Editing a minibinder against a putative 3-methyladenine DNA glycosylase

The binder covers a patch of this putative 3-methyladenine DNA glycosylase made of loops, parts of strands and a short helical stretch. The surface offers tyrosine rings, positively charged arginines and accessible backbone groups. The binder itself is a helical protein of 73 residues.

Target sequence: MTKAKRLNSDFYTRDVLEVAPDLIGKILVRRLPTGEELRFRITETEAYRGVEDTGCHAKAGKTKRTETLYMKGGHTYVYLCYGVHHLINAVTGQEEQPQAALLRGVEGFYGPGRLTKAMQITKDLNAVDLTVSDEIWIEDDGTKPEYVTGKRIGIDYADEYYRNIGWRFTAPSEIKPKKTVKVQSSKTTATARKKTKDEDKK

Starting binder sequence: MTLKEKMEEIVERLEKEKGIKMAPKHAKKLAELVDESDDDEDGYEALFEYASHAFGLDPDDEVLQRIFFEVAR

Predicted structure:
């Protein structure tokens, strides 16, 4: 009896510093054209908070790429990075308040490009309303894992304050179910590479 | 090729195709990005964002996108 519920506009129109950590443990849902639904728990997000945030795309003002950041909270902001990977953000705040939570990982696919590849998210899904879409949305089933904060990744050009502030939110790589078969270490895209040791982590 | 070697090749191609000159501070920053990256994807993402910002390049610039696509594969 799952009681998962789609996140509504009230969730997304809050400040990104509330939304980004609250997304940890929520379920990202991608419905494919075939009708199949891919469902993964979000394990890592980053908050990007408007024009004052020198790590945010909005620092350069509103451009054709960043105009999506200025939409009412609850829209996606999806763009192609370095020609290979799409990155997906959930826009937060009110209209004309450019803020977004970058989705950096889901259970099984740790990395923003890895998750979009696994979930078949491309820029065709840019500026989509997560509160009503039949292609992509986020659900809450009441799961609230712990998380830690850290520095955001990939913003070394930002001012020292924003470069170092703890606006990256990370849950354990596995949200512990009774069976851990799917997350056993032999899995992910690059499993068993760069492994230093076969340790029982859980 | 190592992540460092690939990132250096990207920089060389940017210099040739966009006329960008690598200042010593950018080379130091690139070395730091390599050292701080846990995997190649994070490294390429960090380099891409840094290059577009530091050199004032449109992140949708066709040359920038192509160089990364060809080298980061």
């Amino acid at each position: 009896m799952t009681k998962a519920k789609r996140l509504n506009s009230d969730f997304y129109t809050r400040d990104v510093l509330e939304v980004a950590p609250d997304l940890i443990g929520k379920i990202l849902v991608r419905r494919l054209p075939t009708g199949e639904e891919l469902r993964f728990r979000i394990t890592e997000t980053e908050a990007y908070r408007g024009v004052e945030d020198t790590g945010c795309h909005a620092k350069a003002g509103k451009t054709k790429r960043t105009e999506t950041l200025y939409m009412k909270g609850g829209h996606t902001y999806v763009y192609l990075c370095y020609g290979v990977h799409h990155l997906i953000n959930a826009v937060t705040g009110q209209e004309e308040q450019p803020q977004a939570a970058l989705l950096r990982g889901v259970e099984g696919f740790y990395g923003p490009g890895r998750l979009t590849k696994a979930m078949q998210i491309t820029k065709d899904l840019n500026a989509v309303d997560l509160t009503v879409s039949d292609e992509i949305w986020i659900e809450d089933d009441g799961t609230k894992p712990e998380y830690v904060t850290g520095k955001r990744i990939g913003i070394d050009y930002a001012d020292e304050y924003y470069r170092n502030i703890g606006w990256r939110f990370t849950a354990p790589s596995e949200i512990k179910p009774k069976k851990t078969v799917k997350v056993q270490s032999s899995k992910t895209t690059a499993t068993a590479r760069k492994k230093t040791k076969d340790e029982d982590k859980k | 090729m190592t992540l460092k070697e690939k990132m250096e090749e990207i920089v060389e191609r940017l210099e040739k195709e966009k006329g960008i000159k690598m200042a010593p501070k950018h080379a130091k920053k690139l070395a730091e990005l390599v050292d701080e990256s846990d995997d190649d994807e994070d490294g390429y993402e960090a380099l891409f964002e840094y290059a577009s910002h530091a050199f004032g390049l449109d992140p949708d610039d066709e040359v920038l996108q192509r160089i990364f696509f060809e080298v980061a594969r």

All structures and outcomes here are computed predictions, and none has been confirmed by experiment. Each variant is made from, and compared with, the best design so far, called the template.

1. Q: Is F68Y expected to enhance or reduce affinity?
A: It is expected to reduce it. Binder Phe68, on helix 4, rests against target Tyr82. Tyrosine adds only a hydroxyl, yet the variant cannot be placed reliably on the target. The site may suit a purely nonpolar ring, although there are no new contacts to test that idea. The starting design remains the template.

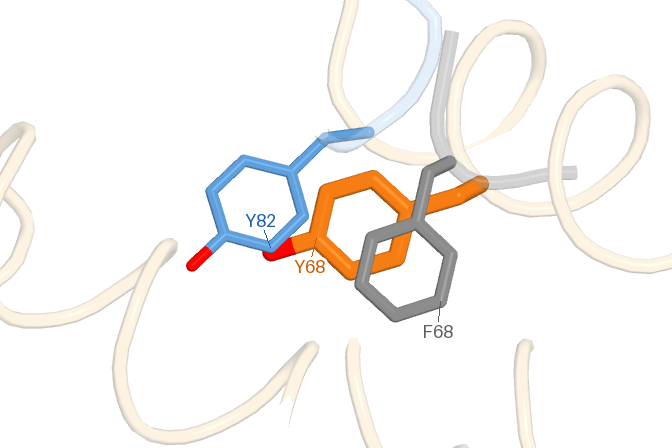
F68Y beside target Tyr82, with the old side chain in gray, the new one in orange and the target in blue. In every panel, a dashed line is a polar contact in that particular model; only those that persist from model to model count as bonds in the text.

2. Q: Consider E36Y with P59A. Does the pair raise, lower or preserve predicted binding?
A: It lowers it. Binder Glu36, on helix 2, has no lasting contact with the target, while Pro59, in a binder loop, lies against target Arg65. The variant's position is uncertain. Losing proline's rigidity could loosen the loop, but neither edit is tested alone. Both are dropped.

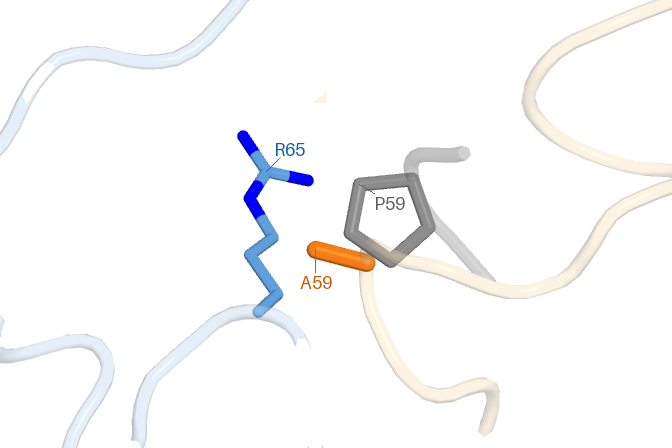
P59A with target Arg65.

3. Q: Can you tell me whether F69G improves or worsens modelled binding?
A: It improves it greatly. Binder Phe69, on helix 4, sits against target Gly83 and Val84. With glycine there, the binder shifts and its backbone at this position hydrogen-bonds to the backbone of target Tyr82. Removing the ring probably lets the main chains approach, outweighing a lost contact between binder Glu41 and target His85. F69G enters the template.

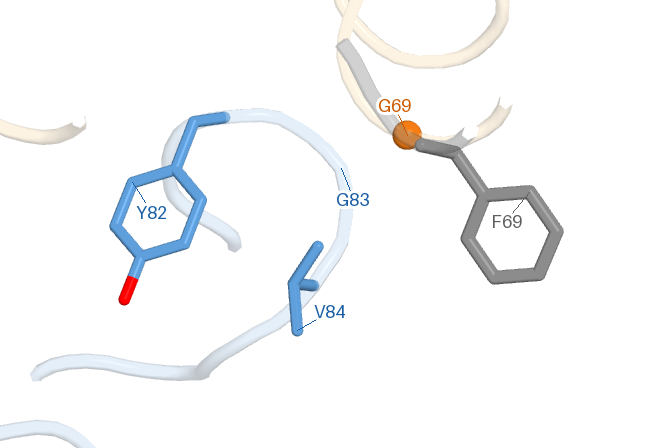
F69G with target Tyr82, Gly83 and Val84.

4. Q: Does computed binding rise after E41R and D60L?
A: No, it falls sharply. Binder Glu41, on helix 3, forms a salt bridge with target Arg114 and a hydrogen bond to the backbone of Gly113. Asp60, in a binder loop, pairs with target Arg65. The edits remove both negative charges and put a positive one near an arginine, which may explain why no dependable bound arrangement emerges. Neither is kept.

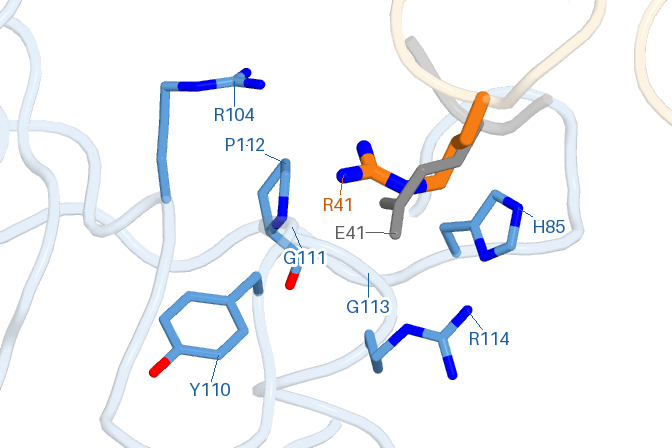
E41R with target residues including Arg104, Gly113 and Arg114.

5. Q: How is D58A categorised by the prediction: affinity-enhancing, affinity-reducing or affinity-neutral?
A: Affinity-reducing. Asp58, in a binder loop, only grazes target Arg65, and alanine makes no stable contact. However, nearby binder Asp60 loses its salt bridge to that arginine, suggesting that Asp58 helps arrange the loop. The template keeps it.

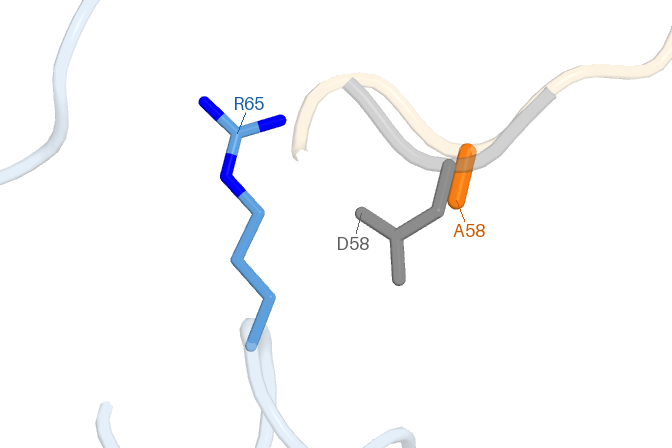
D58A with target Arg65.

6. Q: Is H53A expected to be affinity-enhancing or affinity-reducing?
A: It is expected to be reducing. Binder His53, on helix 3, leans on target Tyr157, and alanine still reaches that residue. A methyl group presumably covers less of the tyrosine than a histidine ring does. His53 stays.

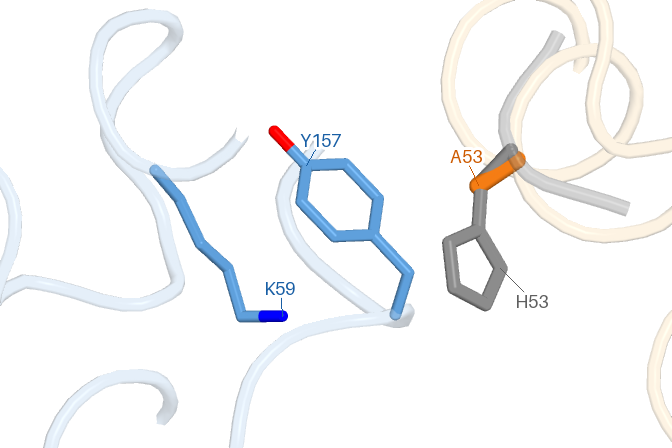
H53A with target Lys59 and Tyr157.

7. Q: Consider Y44R with Q65N. Is modelled binding raised, lowered or preserved?
A: It is lowered a great deal. Binder Tyr44, on helix 3, lies against target Tyr82, whereas arginine finds no regular partner. Binder Gln65, on helix 4, touches target Leu80 and Gly83 and hydrogen-bonds to their backbone. The shorter asparagine bonds to the backbone of Tyr82 and Gly83, letting go of Leu80. Binder Glu41 also parts from target Gly111. Lost ring packing and shorter reach may both contribute, and neither edit is retained.

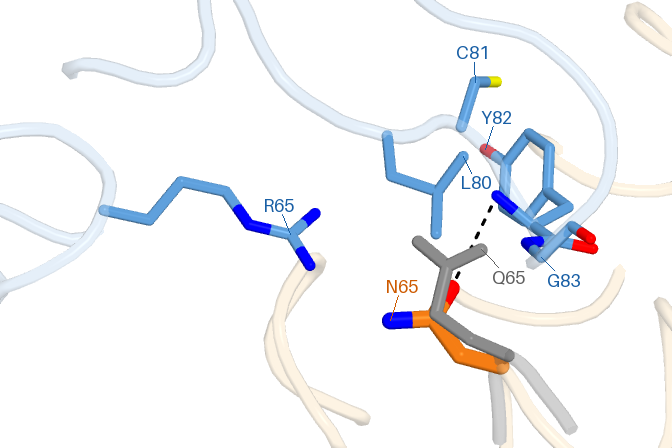
Q65N with target residues including Leu80, Tyr82 and Gly83.

8. Q: Can you tell me whether E41N improves or worsens predicted binding?
A: It worsens it severely. Binder Asn41 touches target Arg114 but cannot form glutamate's salt bridge. The packing against target Gly111 and Gly113 disappears along with the hydrogen bond to Gly113, and binder Asp42 leaves target Ile153. Charge, length or both could be responsible. The template is unchanged.

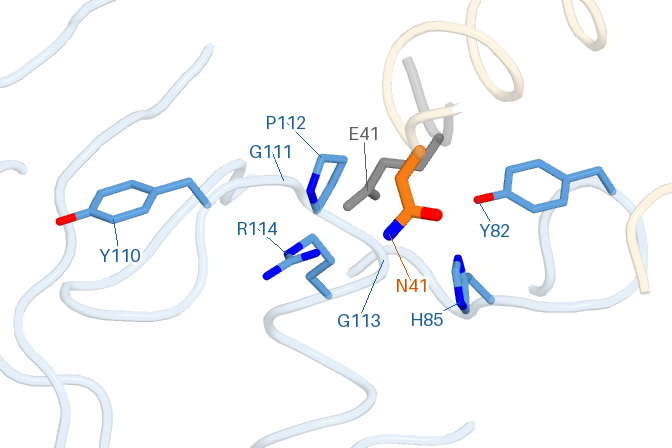
E41N with target residues including Gly111, Gly113 and Arg114.

9. Q: Does predicted binding rise after E41Q?
A: No, it falls steeply. Glutamine matches glutamate's length, yet binder Gln41 merely touches target Arg114. The binder moves, breaking the links from its Glu45 to target Arg104 and its Phe48 to target Cys81, as well as the hydrogen bond from its Gln65 to target Leu80. Binder Asp39 now pairs with target Arg114 and binder Gln65 meets target Tyr82, but binder Lys29 comes near the similarly charged target Arg163. Taken with E41N, this points to a need for the negative charge. Glu41 stays.

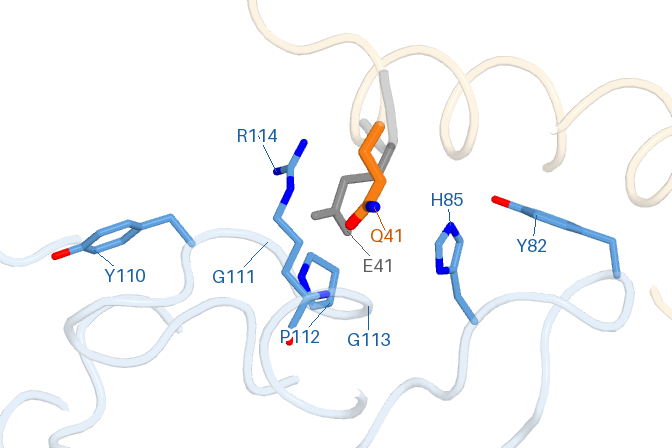
E41Q with target residues including Gly111, Gly113 and Arg114.

10. Q: Which predicted category fits Q65R: affinity-enhancing, affinity-reducing or affinity-neutral?
A: Strongly affinity-reducing. Binder Gln65 fits against the backbone of target Leu80 and Gly83, and with arginine the complex can no longer be modelled with confidence. A longer, charged side chain may be unable to reproduce the amide's fit. The edit is set aside.

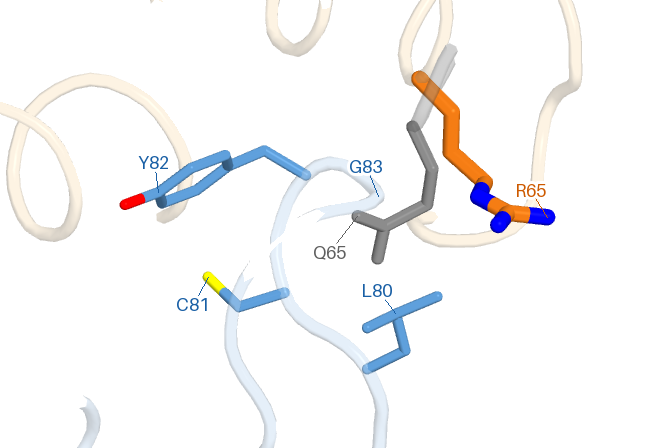
Q65R with target Leu80, Cys81, Tyr82 and Gly83.

11. Q: Is A72L expected to enhance or reduce affinity?
A: It is expected to enhance it. Binder Ala72, on helix 4, makes no consistent contact, while leucine reaches target Tyr82. The larger nonpolar side chain probably buries more of a ring already touched by binder Tyr44, Phe48 and Phe68. A72L joins F69G in the template.

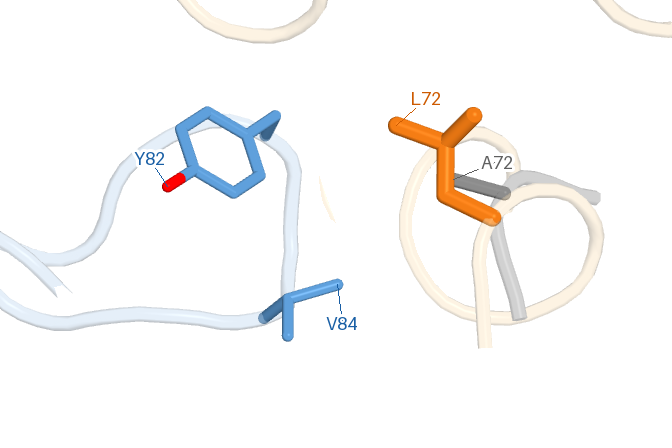
A72L with target Tyr82 and Val84.

12. Q: Consider Q65H. Does it raise, lower or preserve computed binding?
A: It lowers it. Binder His65 lies against target Leu80, Cys81 and Gly83 and keeps the hydrogen bond to Gly83, but loses the one glutamine makes to Leu80. The backbone bond between binder Gly69 and target Tyr82 also goes. The ring seems to match this stretch less well than a flexible amide, and Gln65 is retained.

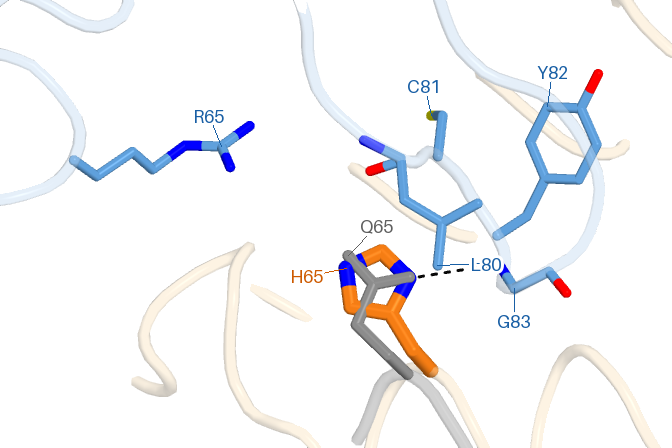
Q65H with target residues including Leu80, Cys81 and Gly83.

13. Q: Can you tell me whether D60P improves or worsens modelled binding?
A: It makes it much worse. Proline in this binder loop still touches target Arg65 but has no charge for the salt bridge. Binder Gly69 loses its hydrogen bond to the backbone of target Tyr82, while binder Gln65 gains one. The missing charge and a more constrained loop are both plausible causes. Asp60 stays.

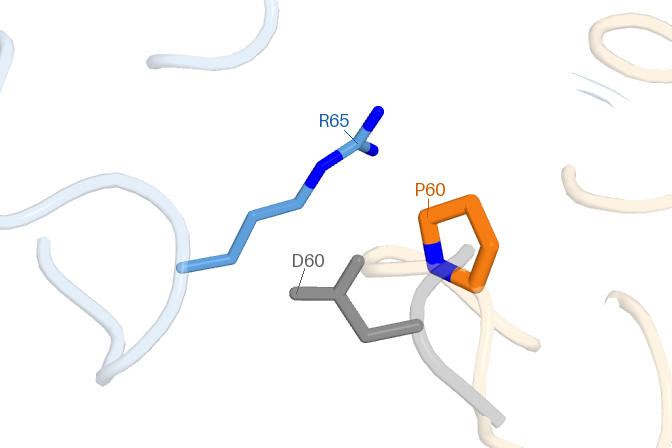
D60P with target Arg65.

14. Q: Does computed binding rise after E45I and E49N?
A: Yes, it rises. Both positions lie on binder helix 3. Ile45 gives up glutamate's salt bridge with target Arg104 but remains against target Tyr82. Binder Asn49 keeps the contact with target Tyr157 and adds a hydrogen bond to the backbone of target Gly154. The gain could come from a nonpolar neighbour for Tyr82, from the new bond or from both. The pair enters the template.

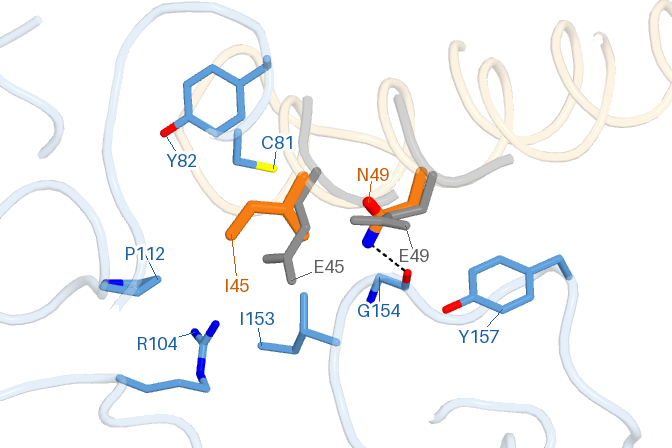
E45I and E49N with target residues including Tyr82, Arg104, Gly154 and Tyr157.

15. Q: How would you categorise the predicted effect of E36D with D42A: affinity-enhancing, affinity-reducing or affinity-neutral?
A: Affinity-reducing. Binder position 36 has no settled contact with either acid. Binder Asp42, on helix 3, forms a salt bridge with target Arg104 and touches target Ile153, and alanine does neither. That offers a likely explanation, although the edits are not tested separately. Both are dropped.

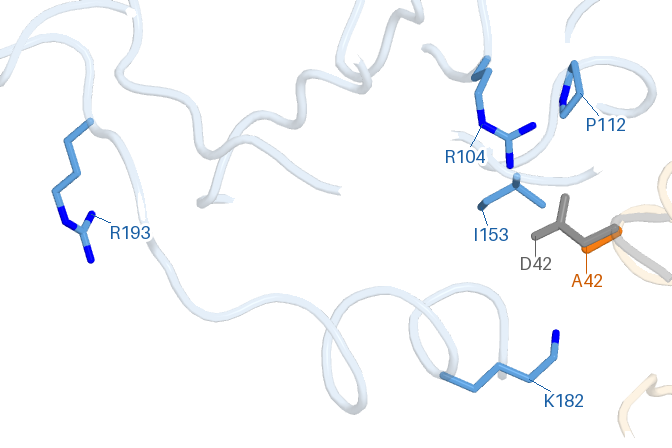
D42A with target residues including Arg104 and Ile153.

16. Q: Are L33F and L72F together expected to enhance or reduce affinity?
A: They are expected to reduce it. Binder position 33, on helix 2, meets target Asp156 with either side chain. Binder Leu72 sits against target Tyr82, whereas phenylalanine only brushes Tyr82 and Val84. Binder Ile45 gains contact with target Cys81 and Leu87, evidently without making up the difference. A rigid ring may fit less well at either position, and the template keeps both leucines.

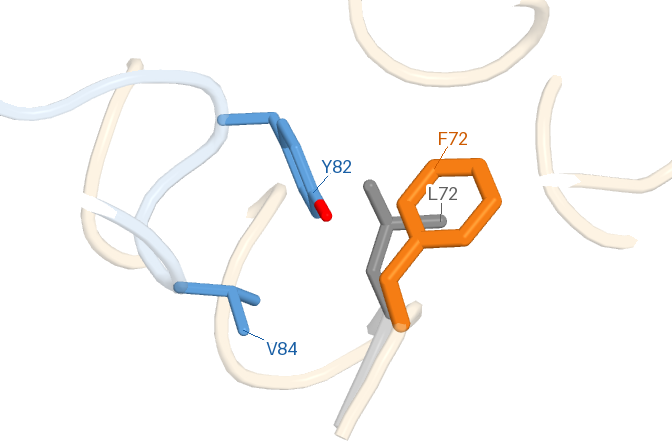
L72F with target Tyr82 and Val84.

17. Q: Consider D40N. Does it raise, lower or preserve predicted binding?
A: It roughly preserves it. This binder loop position has no persistent target contact as either aspartate or asparagine, so its charge appears to matter little. The template keeps Asp40.

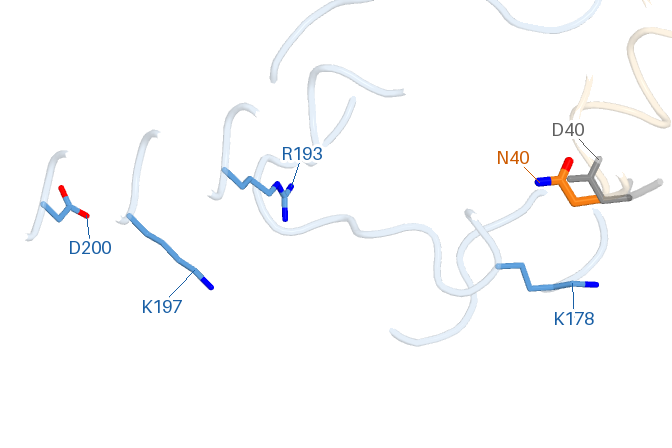
D40N with target Lys178, Arg193, Lys197 and Asp200.

18. Q: Can you tell me whether D42M with Y44P improves or worsens computed binding?
A: It worsens it greatly. Binder Met42 touches target Pro112 and Ile153 but forfeits the salt bridge with Arg104, and binder Pro44 hardly reaches target Tyr82. Proline may also distort helix 3. The binder shifts, so that its Ile45 trades target Tyr82 for Cys81 and its Gln65 loses hold of target Leu80. New salt bridges from binder Asp39 and Asp40 to target Arg114 do not compensate. Neither edit is kept.

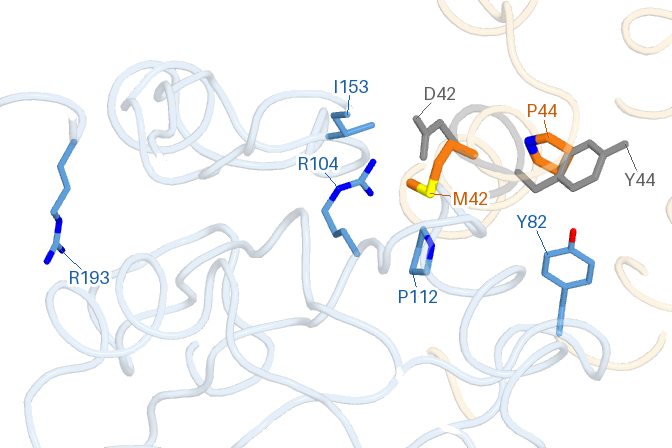
D42M and Y44P with target residues including Tyr82, Arg104, Pro112 and Ile153.

The best design of the series carries E45I, E49N, F69G and A72L. Its predicted binding ranks far above that of the starting design, and its interface is modelled with confidence.

Final binder sequence: MTLKEKMEEIVERLEKEKGIKMAPKHAKKLAELVDESDDDEDGYIALFNYASHAFGLDPDDEVLQRIFGEVLR

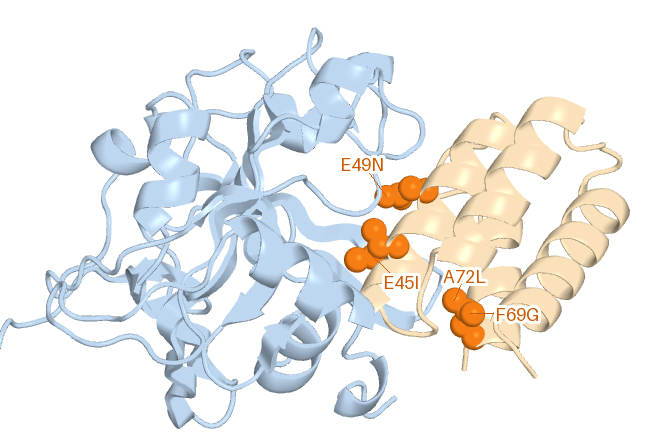
The whole final complex, with the target in pale blue, the binder in pale orange and the side chains that differ from the start as orange spheres.

What does this target want from a binder? The predictions favor aromatic and nonpolar side chains around target Tyr82, supplied by binder Tyr44, Ile45, Phe48, Phe68 and Leu72. They also favor close hydrogen bonding to the neighbouring target backbone. Glycine at binder position 69 bonds to Tyr82 through its main chain, and glutamine at 65 reaches Leu80 and Gly83, outranking histidine and arginine. Nearby, binder Asn49, Tyr50 and His53 gather around target Tyr157, with Asn49 also bonding to target Gly154 and binder Leu33 resting on target Asp156.

Acids are favored at binder positions 41, 42 and 60, facing target Arg114, Arg104 and Arg65 respectively. In the final model, Asp42 and Asp60 form salt bridges, while Glu41 hydrogen-bonds to the backbone of target Gly113 and Arg114. Other binder acids differ: Asp58 seems to help indirectly, Asp40 can be neutralised, and Glu45 and Glu49 can be replaced together.

The predictions argue against removing the charge at binder position 41 or 60, keeping a bulky ring at 69, shrinking His53 to alanine or adding a hydroxyl to Phe68. With less certainty, because the edits come in pairs, they also disfavor replacing binder Asp42, Tyr44 or Pro59, shortening Gln65, and putting phenylalanine at 33 and 72.